# Editing a minibinder against an actinomycete Rieske protein

The starting design is a 63-residue minibinder that sets a strand and a helix against its target, a Rieske domain-containing protein from Actinomycetes.

Target sequence: MTVLDTVPVEGSADIAGPGWTAVCRLIDLAPERGAAALLDGTQVALVRLLDDRVLAVQQHDPFCDAHVLSRGIVGSRLVDGSDVPTIASPMYKQVFDLVTGRCLDRAGKDPVPGLDPDLRTWPVRVVDGTVLVGTDLLGTGGAP

Starting design: SNYTEKDVKELKEFIKDVHGIDMSEEDVKKILESAEKAYEVLKRYGIEGLLAKPNGRFVILIL

A model of the two together, with the target as the first chain:
Amino acid sequence: MTVLDTVPVEGSADIAGPGWTAVCRLIDLAPERGAAALLDGTQVALVRLLDDRVLAVQQHDPFCDAHVLSRGIVGSRLVDGSDVPTIASPMYKQVFDLVTGRCLDRAGKDPVPGLDPDLRTWPVRVVDGTVLVGTDLLGTGGAP
Amino acid sequence: SNYTEKDVKELKEFIKDVHGIDMSEEDVKKILESAEKAYEVLKRYGIEGLLAKPNGRFVILIL
């Protein structure tokens, strides 16, 4: 089976409303693994969780200044009594909250000077098995 | 549909970041031209992934 047999999501523009981009089908994503997407010049890491939520964070790792976060290790961490889904950097093991983008554990390092330790996030919806990513960007330090 | 020099640069950088491959601009352009050419180029480089056809936007999902 070739890679390209899964490339187009036929009719994706028809189900994606204004401000949303159809990226892939849910079944194209492996649970508990990151995948990298290039969305209008921006690199985004997509993560499908075991419960089929899909979360989107920046690919750029501010601690090593490289686009690597989709290769990170997906996990969970207890924060204020609740398990939050996380991704750990493949480079220096910083742990990020996948919902908010907040850096939960700096692993003894600071970000590259001038860079935010927290990640940008994007809204994601799964509609009829299609993964949609929103154009509204969520900040890391000002997240609701 | 057509692509720009910006599209070529961005896709080339993306492939380098994700796969560590410094693909030639000629091959990057082939990926942007059609699904058939994209398949041939990606297969030659041993790249597995999704190439979503852009609707005014370019999307590649690397699995």

In the binder's second strand, Ile60 and Ile62 make backbone hydrogen bonds with target Leu38 and Ala36. Binder Val59 rests on target Val23 and Leu39, and binder Leu61 on target Cys24, Ala35 and Ala37. From the first helix, Leu11, Phe14 and Val18 cover the target's Ala36 to Leu38 stretch.

Nothing here is measured: the structures are predictions, and every effect on binding is a computed judgment of the modelled interface. Each round edits the best design so far, called the reference.

## Round 1: L11M

L11M leaves predicted affinity about the same and is not kept. Methionine lies against target Leu38 as leucine does, suggesting that either hydrophobic side chain will serve. Binder Asp17 loses its hydrogen bond to target His67 at no evident cost.

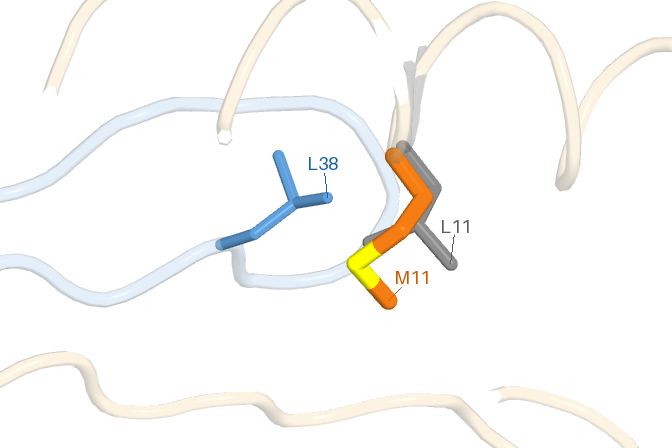
L11M beside target Leu38, with the old side chain in gray, the new one in orange and the target in blue. Here and below, any dashes link polar atoms that lie close in one sampled model; the description keeps to bonds found in a majority of the models.

## Round 2: D17Y+I47V

D17Y+I47V is predicted to weaken binding greatly, so the reference stays. Binder Asp17 hydrogen-bonds to target Gln43 and His67, whereas binder Ile47, in a loop, only grazes target Val3. The variant cannot be placed reliably. Losing the aspartate is the likelier cause, though this round does not separate the edits.

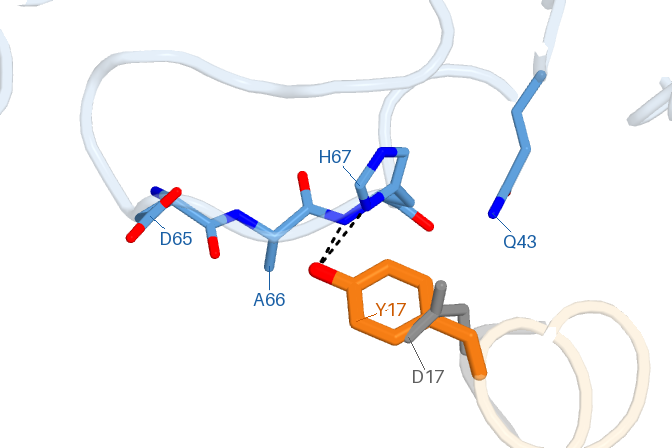
D17Y with target Gln43, Asp65, Ala66 and His67.

## Round 3: V18M+N55F

Computed binding goes down with V18M+N55F, and both edits are dropped. Binder Val18 sits on target Ala36, and the binder's loop residue Asn55 hardly reaches target Ala13. Methionine may be too long for its spot, but with two edits and no dependable pose, that is conjecture.

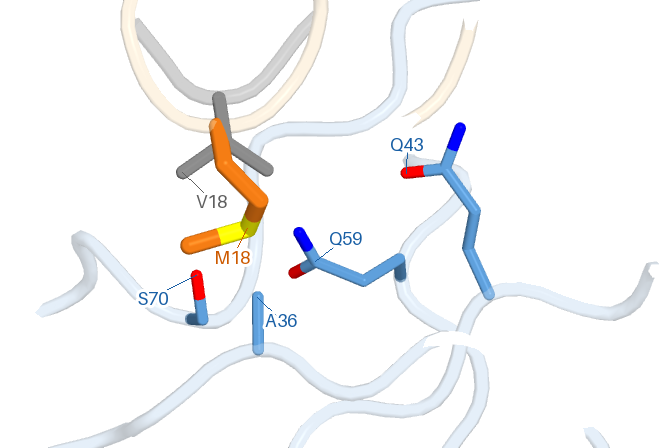
V18M laid onto the reference pose, near target Ala36, Gln43, Gln59 and Ser70.

## Round 4: F14R

With F14R, predicted affinity is far lower, and the edit is discarded. Binder Phe14 spreads its ring over target Ala36, Ala37, Leu38 and Gln43. The arginine variant has no trustworthy pose, plausibly because a flexible, charged side chain is costly to bury on this mostly nonpolar patch.

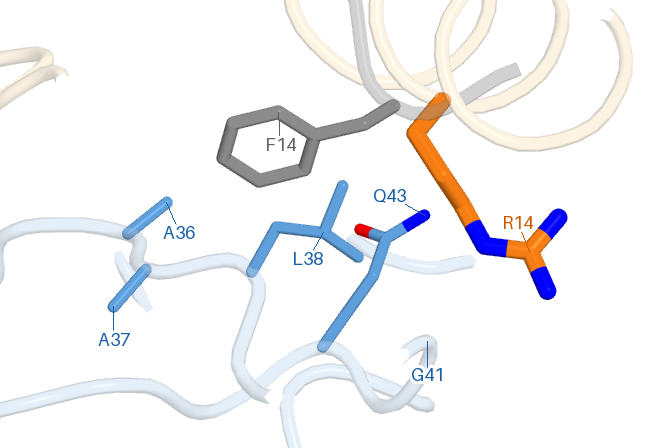
F14R overlaid on the reference pose, with target Ala36, Ala37, Leu38, Gly41 and Gln43.

## Round 5: L61Y

The L61Y variant is predicted to bind more weakly, so leucine stays in the second strand. Tyrosine keeps the contacts with target Cys24 and Ala37, trades target Ala35 for Val23 and Leu46, and hydrogen-bonds to the target backbone at Val23 and Cys24. Elsewhere, binder Arg57 gains a hydrogen bond to target Thr135, and binder Asp17 stops packing against target Gln43. The added contacts may not repay the cost of fitting a larger, more polar group.

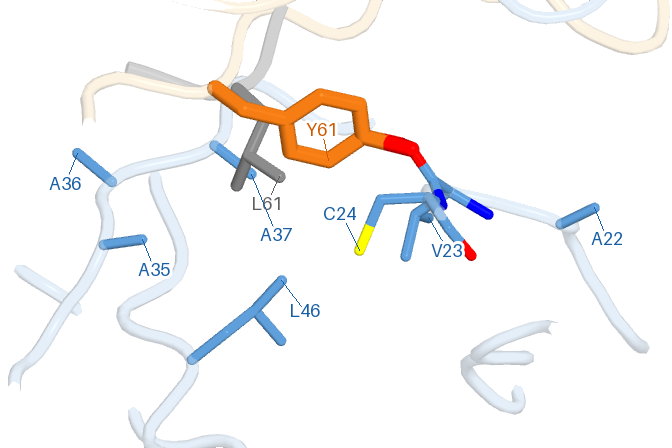
L61Y among target residues including Val23, Cys24, Ala37 and Leu46.

## Round 6: D17F

D17F sends computed binding sharply down and is set aside. Phenylalanine cannot make aspartate's hydrogen bonds to target Gln43 and His67, and the binder's placement becomes uncertain. Together with round 2, this suggests that a large aromatic ring is a poor fit at this polar edge.

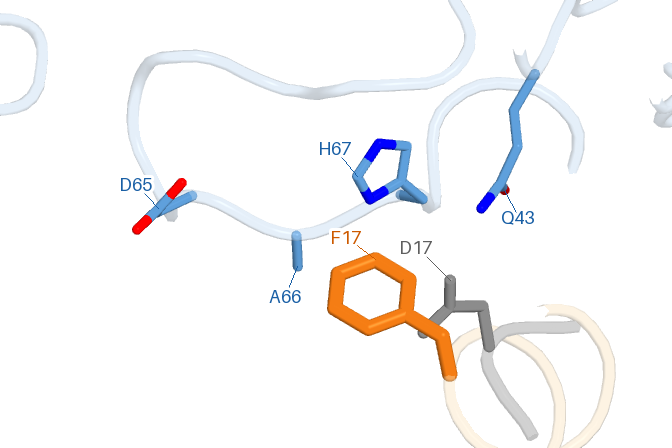
D17F beside target Gln43, Asp65, Ala66 and His67.

## Round 7: F14V+I62L

Predicted affinity is much lower for F14V+I62L, and neither edit survives. No reliable complex emerges. Valine is probably too small to cover target Ala36 to Leu38 as phenylalanine does. Leucine could still offer the backbone hydrogen bond from binder position 62 to target Ala36, but it favors strands less than isoleucine, so either edit may contribute.

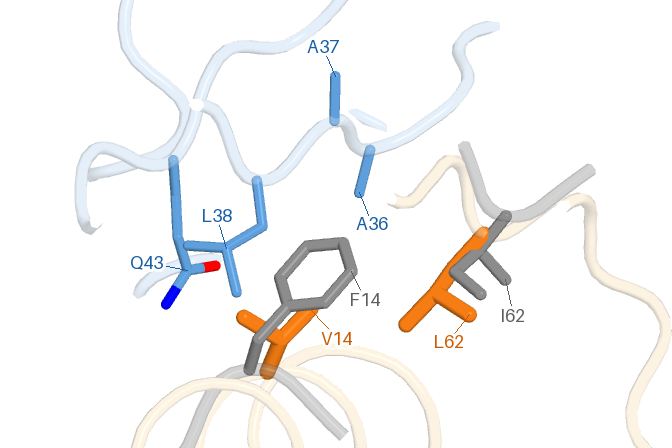
F14V+I62L with target Ala36, Ala37, Leu38 and Gln43.

## Round 8: L51F+A52E+L63F

L51F+A52E+L63F is predicted to weaken binding severely, leaving the reference in place. The original residues make only glancing contacts: Leu51 with target Leu4 and Val7, Ala52 with target Val7 and Val23, and Leu63 with target Asp28 and Ala35. Added bulk, or a charge beside the valines, could be responsible, but the variant's pose is too uncertain to tell.

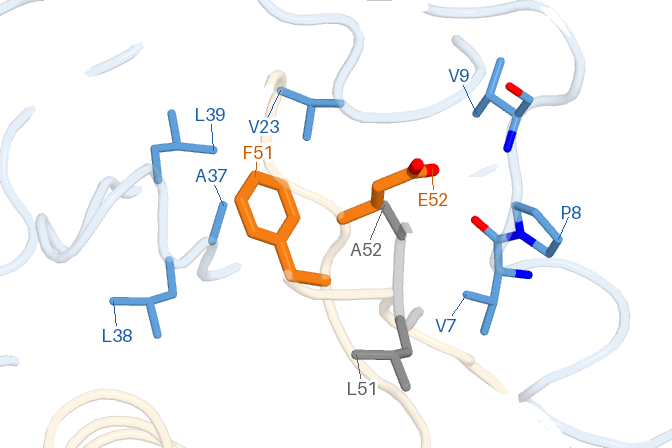
L51F and A52E laid onto the reference pose, near target residues including Val7, Pro8 and Val23.

## Round 9: E13K

E13K is predicted to strengthen binding and gives a new reference. Glutamate at this first-helix position brushes target Gln43, while lysine brushes both Gln43 and His67. Binder Asp17 again loses its hydrogen bond to target His67. These contacts do not explain the gain, though a positive charge may suit a target that is acidic overall.

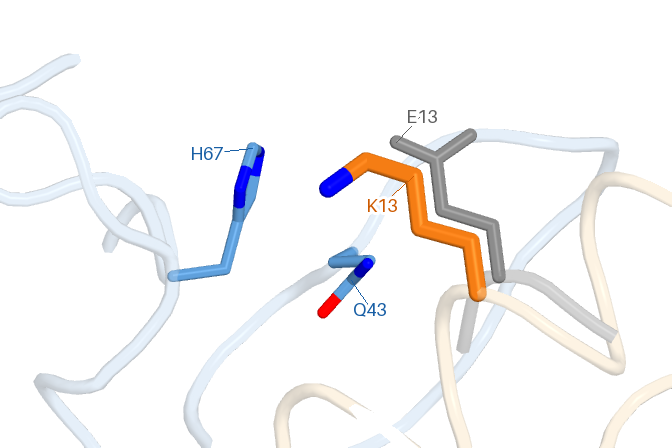
E13K next to target Gln43 and His67.

## Round 10: F14P

Computed binding falls steeply with F14P, which is not retained. Proline removes the ring covering target Ala36 to Leu38 and probably distorts the first helix as well, since it has no backbone amide hydrogen. As with arginine and valine here, the prediction settles on no clear pose.

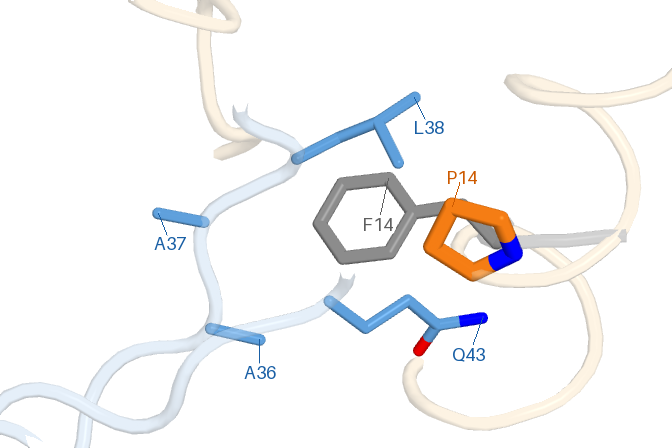
F14P superimposed on the reference pose, with target Ala36, Ala37, Leu38 and Gln43.

## Round 11: E10N+L50I

The E10N+L50I variant is predicted to bind more tightly, and both edits carry forward. In the reference, binder Glu10 only skims target Leu38 and Gly41, whereas Asn10 settles against Gly41. In the first strand, Ile50 keeps leucine's contact with target Asp28 and swaps target Asp5 for Val7. Binder Glu48 also gains contact with target Thr2. Less negative charge or a better hydrophobic match could each help, but neither edit is tested alone.

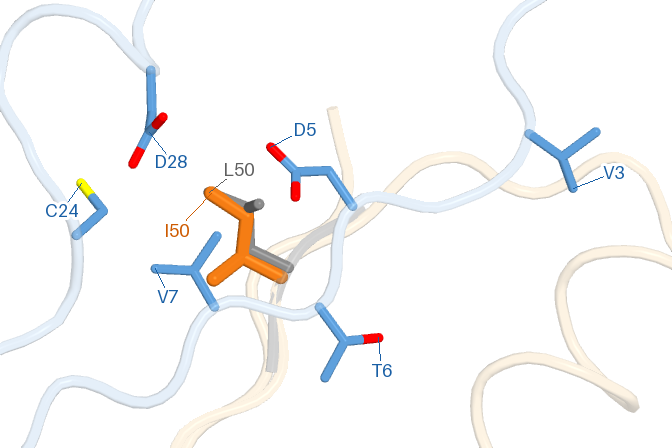
L50I amid target residues including Asp5, Val7 and Asp28.

## Round 12: I62P

I62P lowers predicted affinity and is rejected. The backbone hydrogen bond from this position to target Ala36 disappears, and proline makes no lasting contact. The pose shifts: binder Phe58 now pairs with the backbone of target Leu38, and binder Val59 moves from target Leu39 to Ala37. Proline cannot donate a backbone hydrogen bond, which likely upsets the strand pairing.

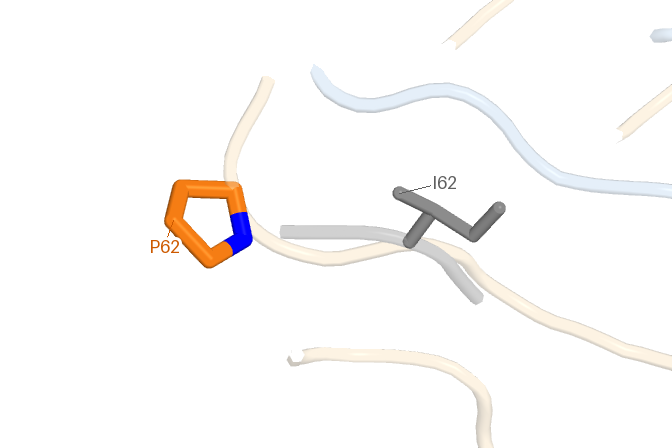
I62P, with the earlier binder laid onto the new pose and no target residue close enough to draw.

## Round 13: L51A

With L51A, computed binding goes up substantially, and the variant becomes the reference. Leucine at this first-strand position lightly touches target Thr6 and Val7, and alanine is just as marginal against target Thr6 and Pro8. Binder Ile50 gains packing against target Thr6. A smaller side chain may let the target's N-terminal segment settle better, although so modest a contact change hardly explains the size of the gain.

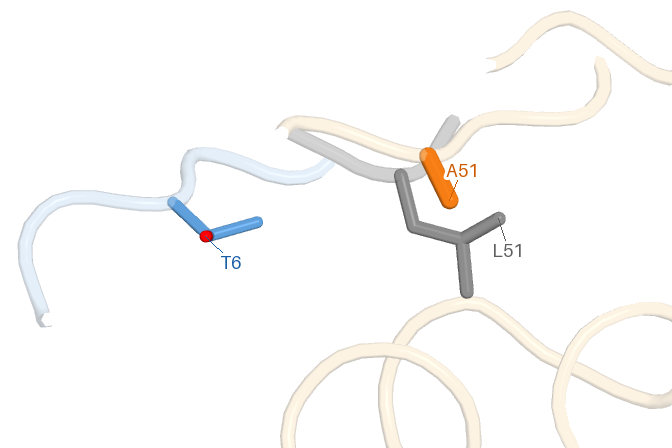
L51A beside target Thr6.

## Round 14: R57K

Predicted affinity is essentially unchanged by R57K, so arginine stays. From a binder loop, Arg57 forms a salt bridge with target Asp40 and a hydrogen bond with target Thr135. Lysine holds no persistent contact, and binder Ile50 loses target Thr6. These interactions apparently add little, perhaps because water competes for the polar ones and the positive charge remains.

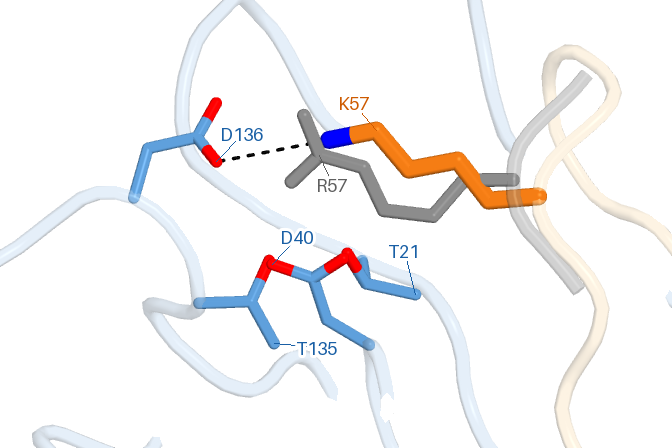
R57K with target Thr21, Asp40, Thr135 and Asp136.

## Round 15: G20D

G20D leaves computed binding about level and is not adopted. Neither glycine nor aspartate in this binder loop keeps contact with the target, which fits the neutral result. It also suggests that any effect of charge depends on location.

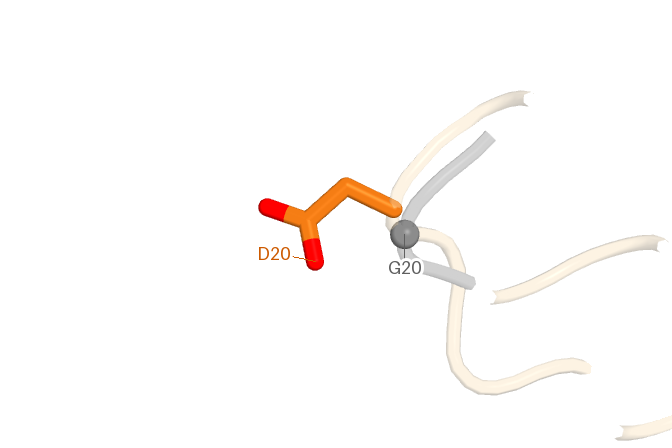
G20D, with no target residue near enough to show.

## Round 16: A35P+L42F+F58H

Predicted affinity is higher with A35P+L42F+F58H, and all three edits are kept. In the binder's third helix, Pro35 gives up alanine's contact with target Pro8, while position 42 has no stable target contact before or after. In the binder's loop, His58 grazes target Leu39 as well as the Leu38 and Asp40 that phenylalanine reaches. Binder Ile50 loses target Thr6, and binder Leu61 loses target Ala35. The contacts do not account for the improvement, and no single edit can be credited.

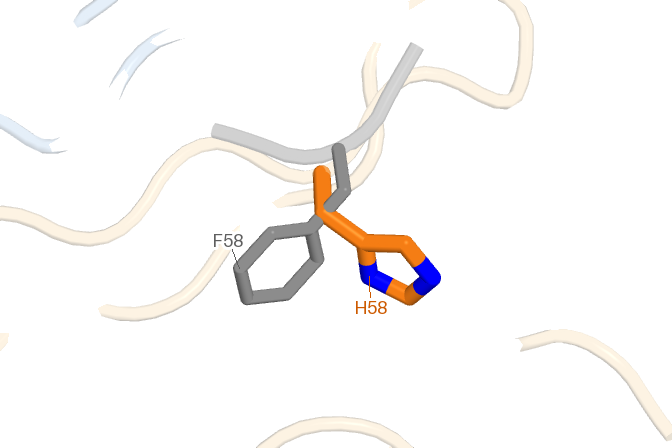
F58H, with no target residue within drawing range.

## The resulting design and what this target wants

The best design carries E10N+E13K+A35P+L42F+L50I+L51A+F58H. Its interface is modelled confidently, and it is predicted to bind far more tightly than the start.

Final design: SNYTEKDVKNLKKFIKDVHGIDMSEEDVKKILESPEKAYEVFKRYGIEGIAAKPNGRHVILIL

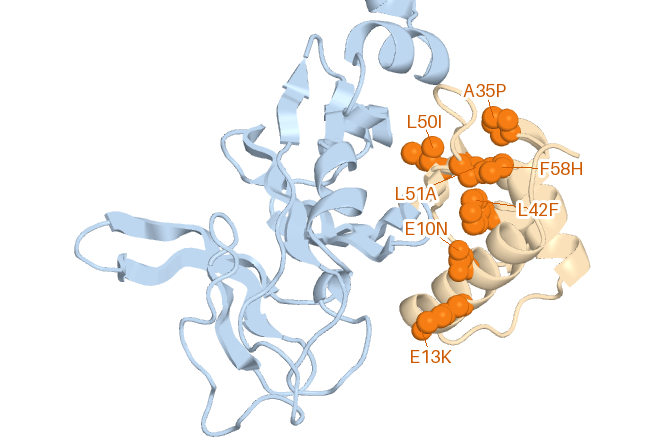
The whole final complex, with the target pale blue, the binder pale orange and side chains that differ from the start as orange spheres.

The predictions favor a binder strand whose Ile60 and Ile62 pair with the backbone of target Leu38 and Ala36, with aliphatic side chains at binder positions 59 and 61. On the binder's first helix, they favor phenylalanine at 14, flanked by leucine or methionine at 11 and valine at 18, with a small polar Asp17 bonding to target Gln43.

Around that core, computed binding benefits from lysine at binder position 13 and especially from a small alanine at 51. Asn10, Ile50, Pro35, Phe42 and His58 are supported only in their combinations, and the binder's Arg57 salt bridge appears dispensable.

The predictions argue against replacing binder Phe14 with a charged, small or helix-breaking residue, and against an aromatic ring at 17, tyrosine at 61 or proline at 62.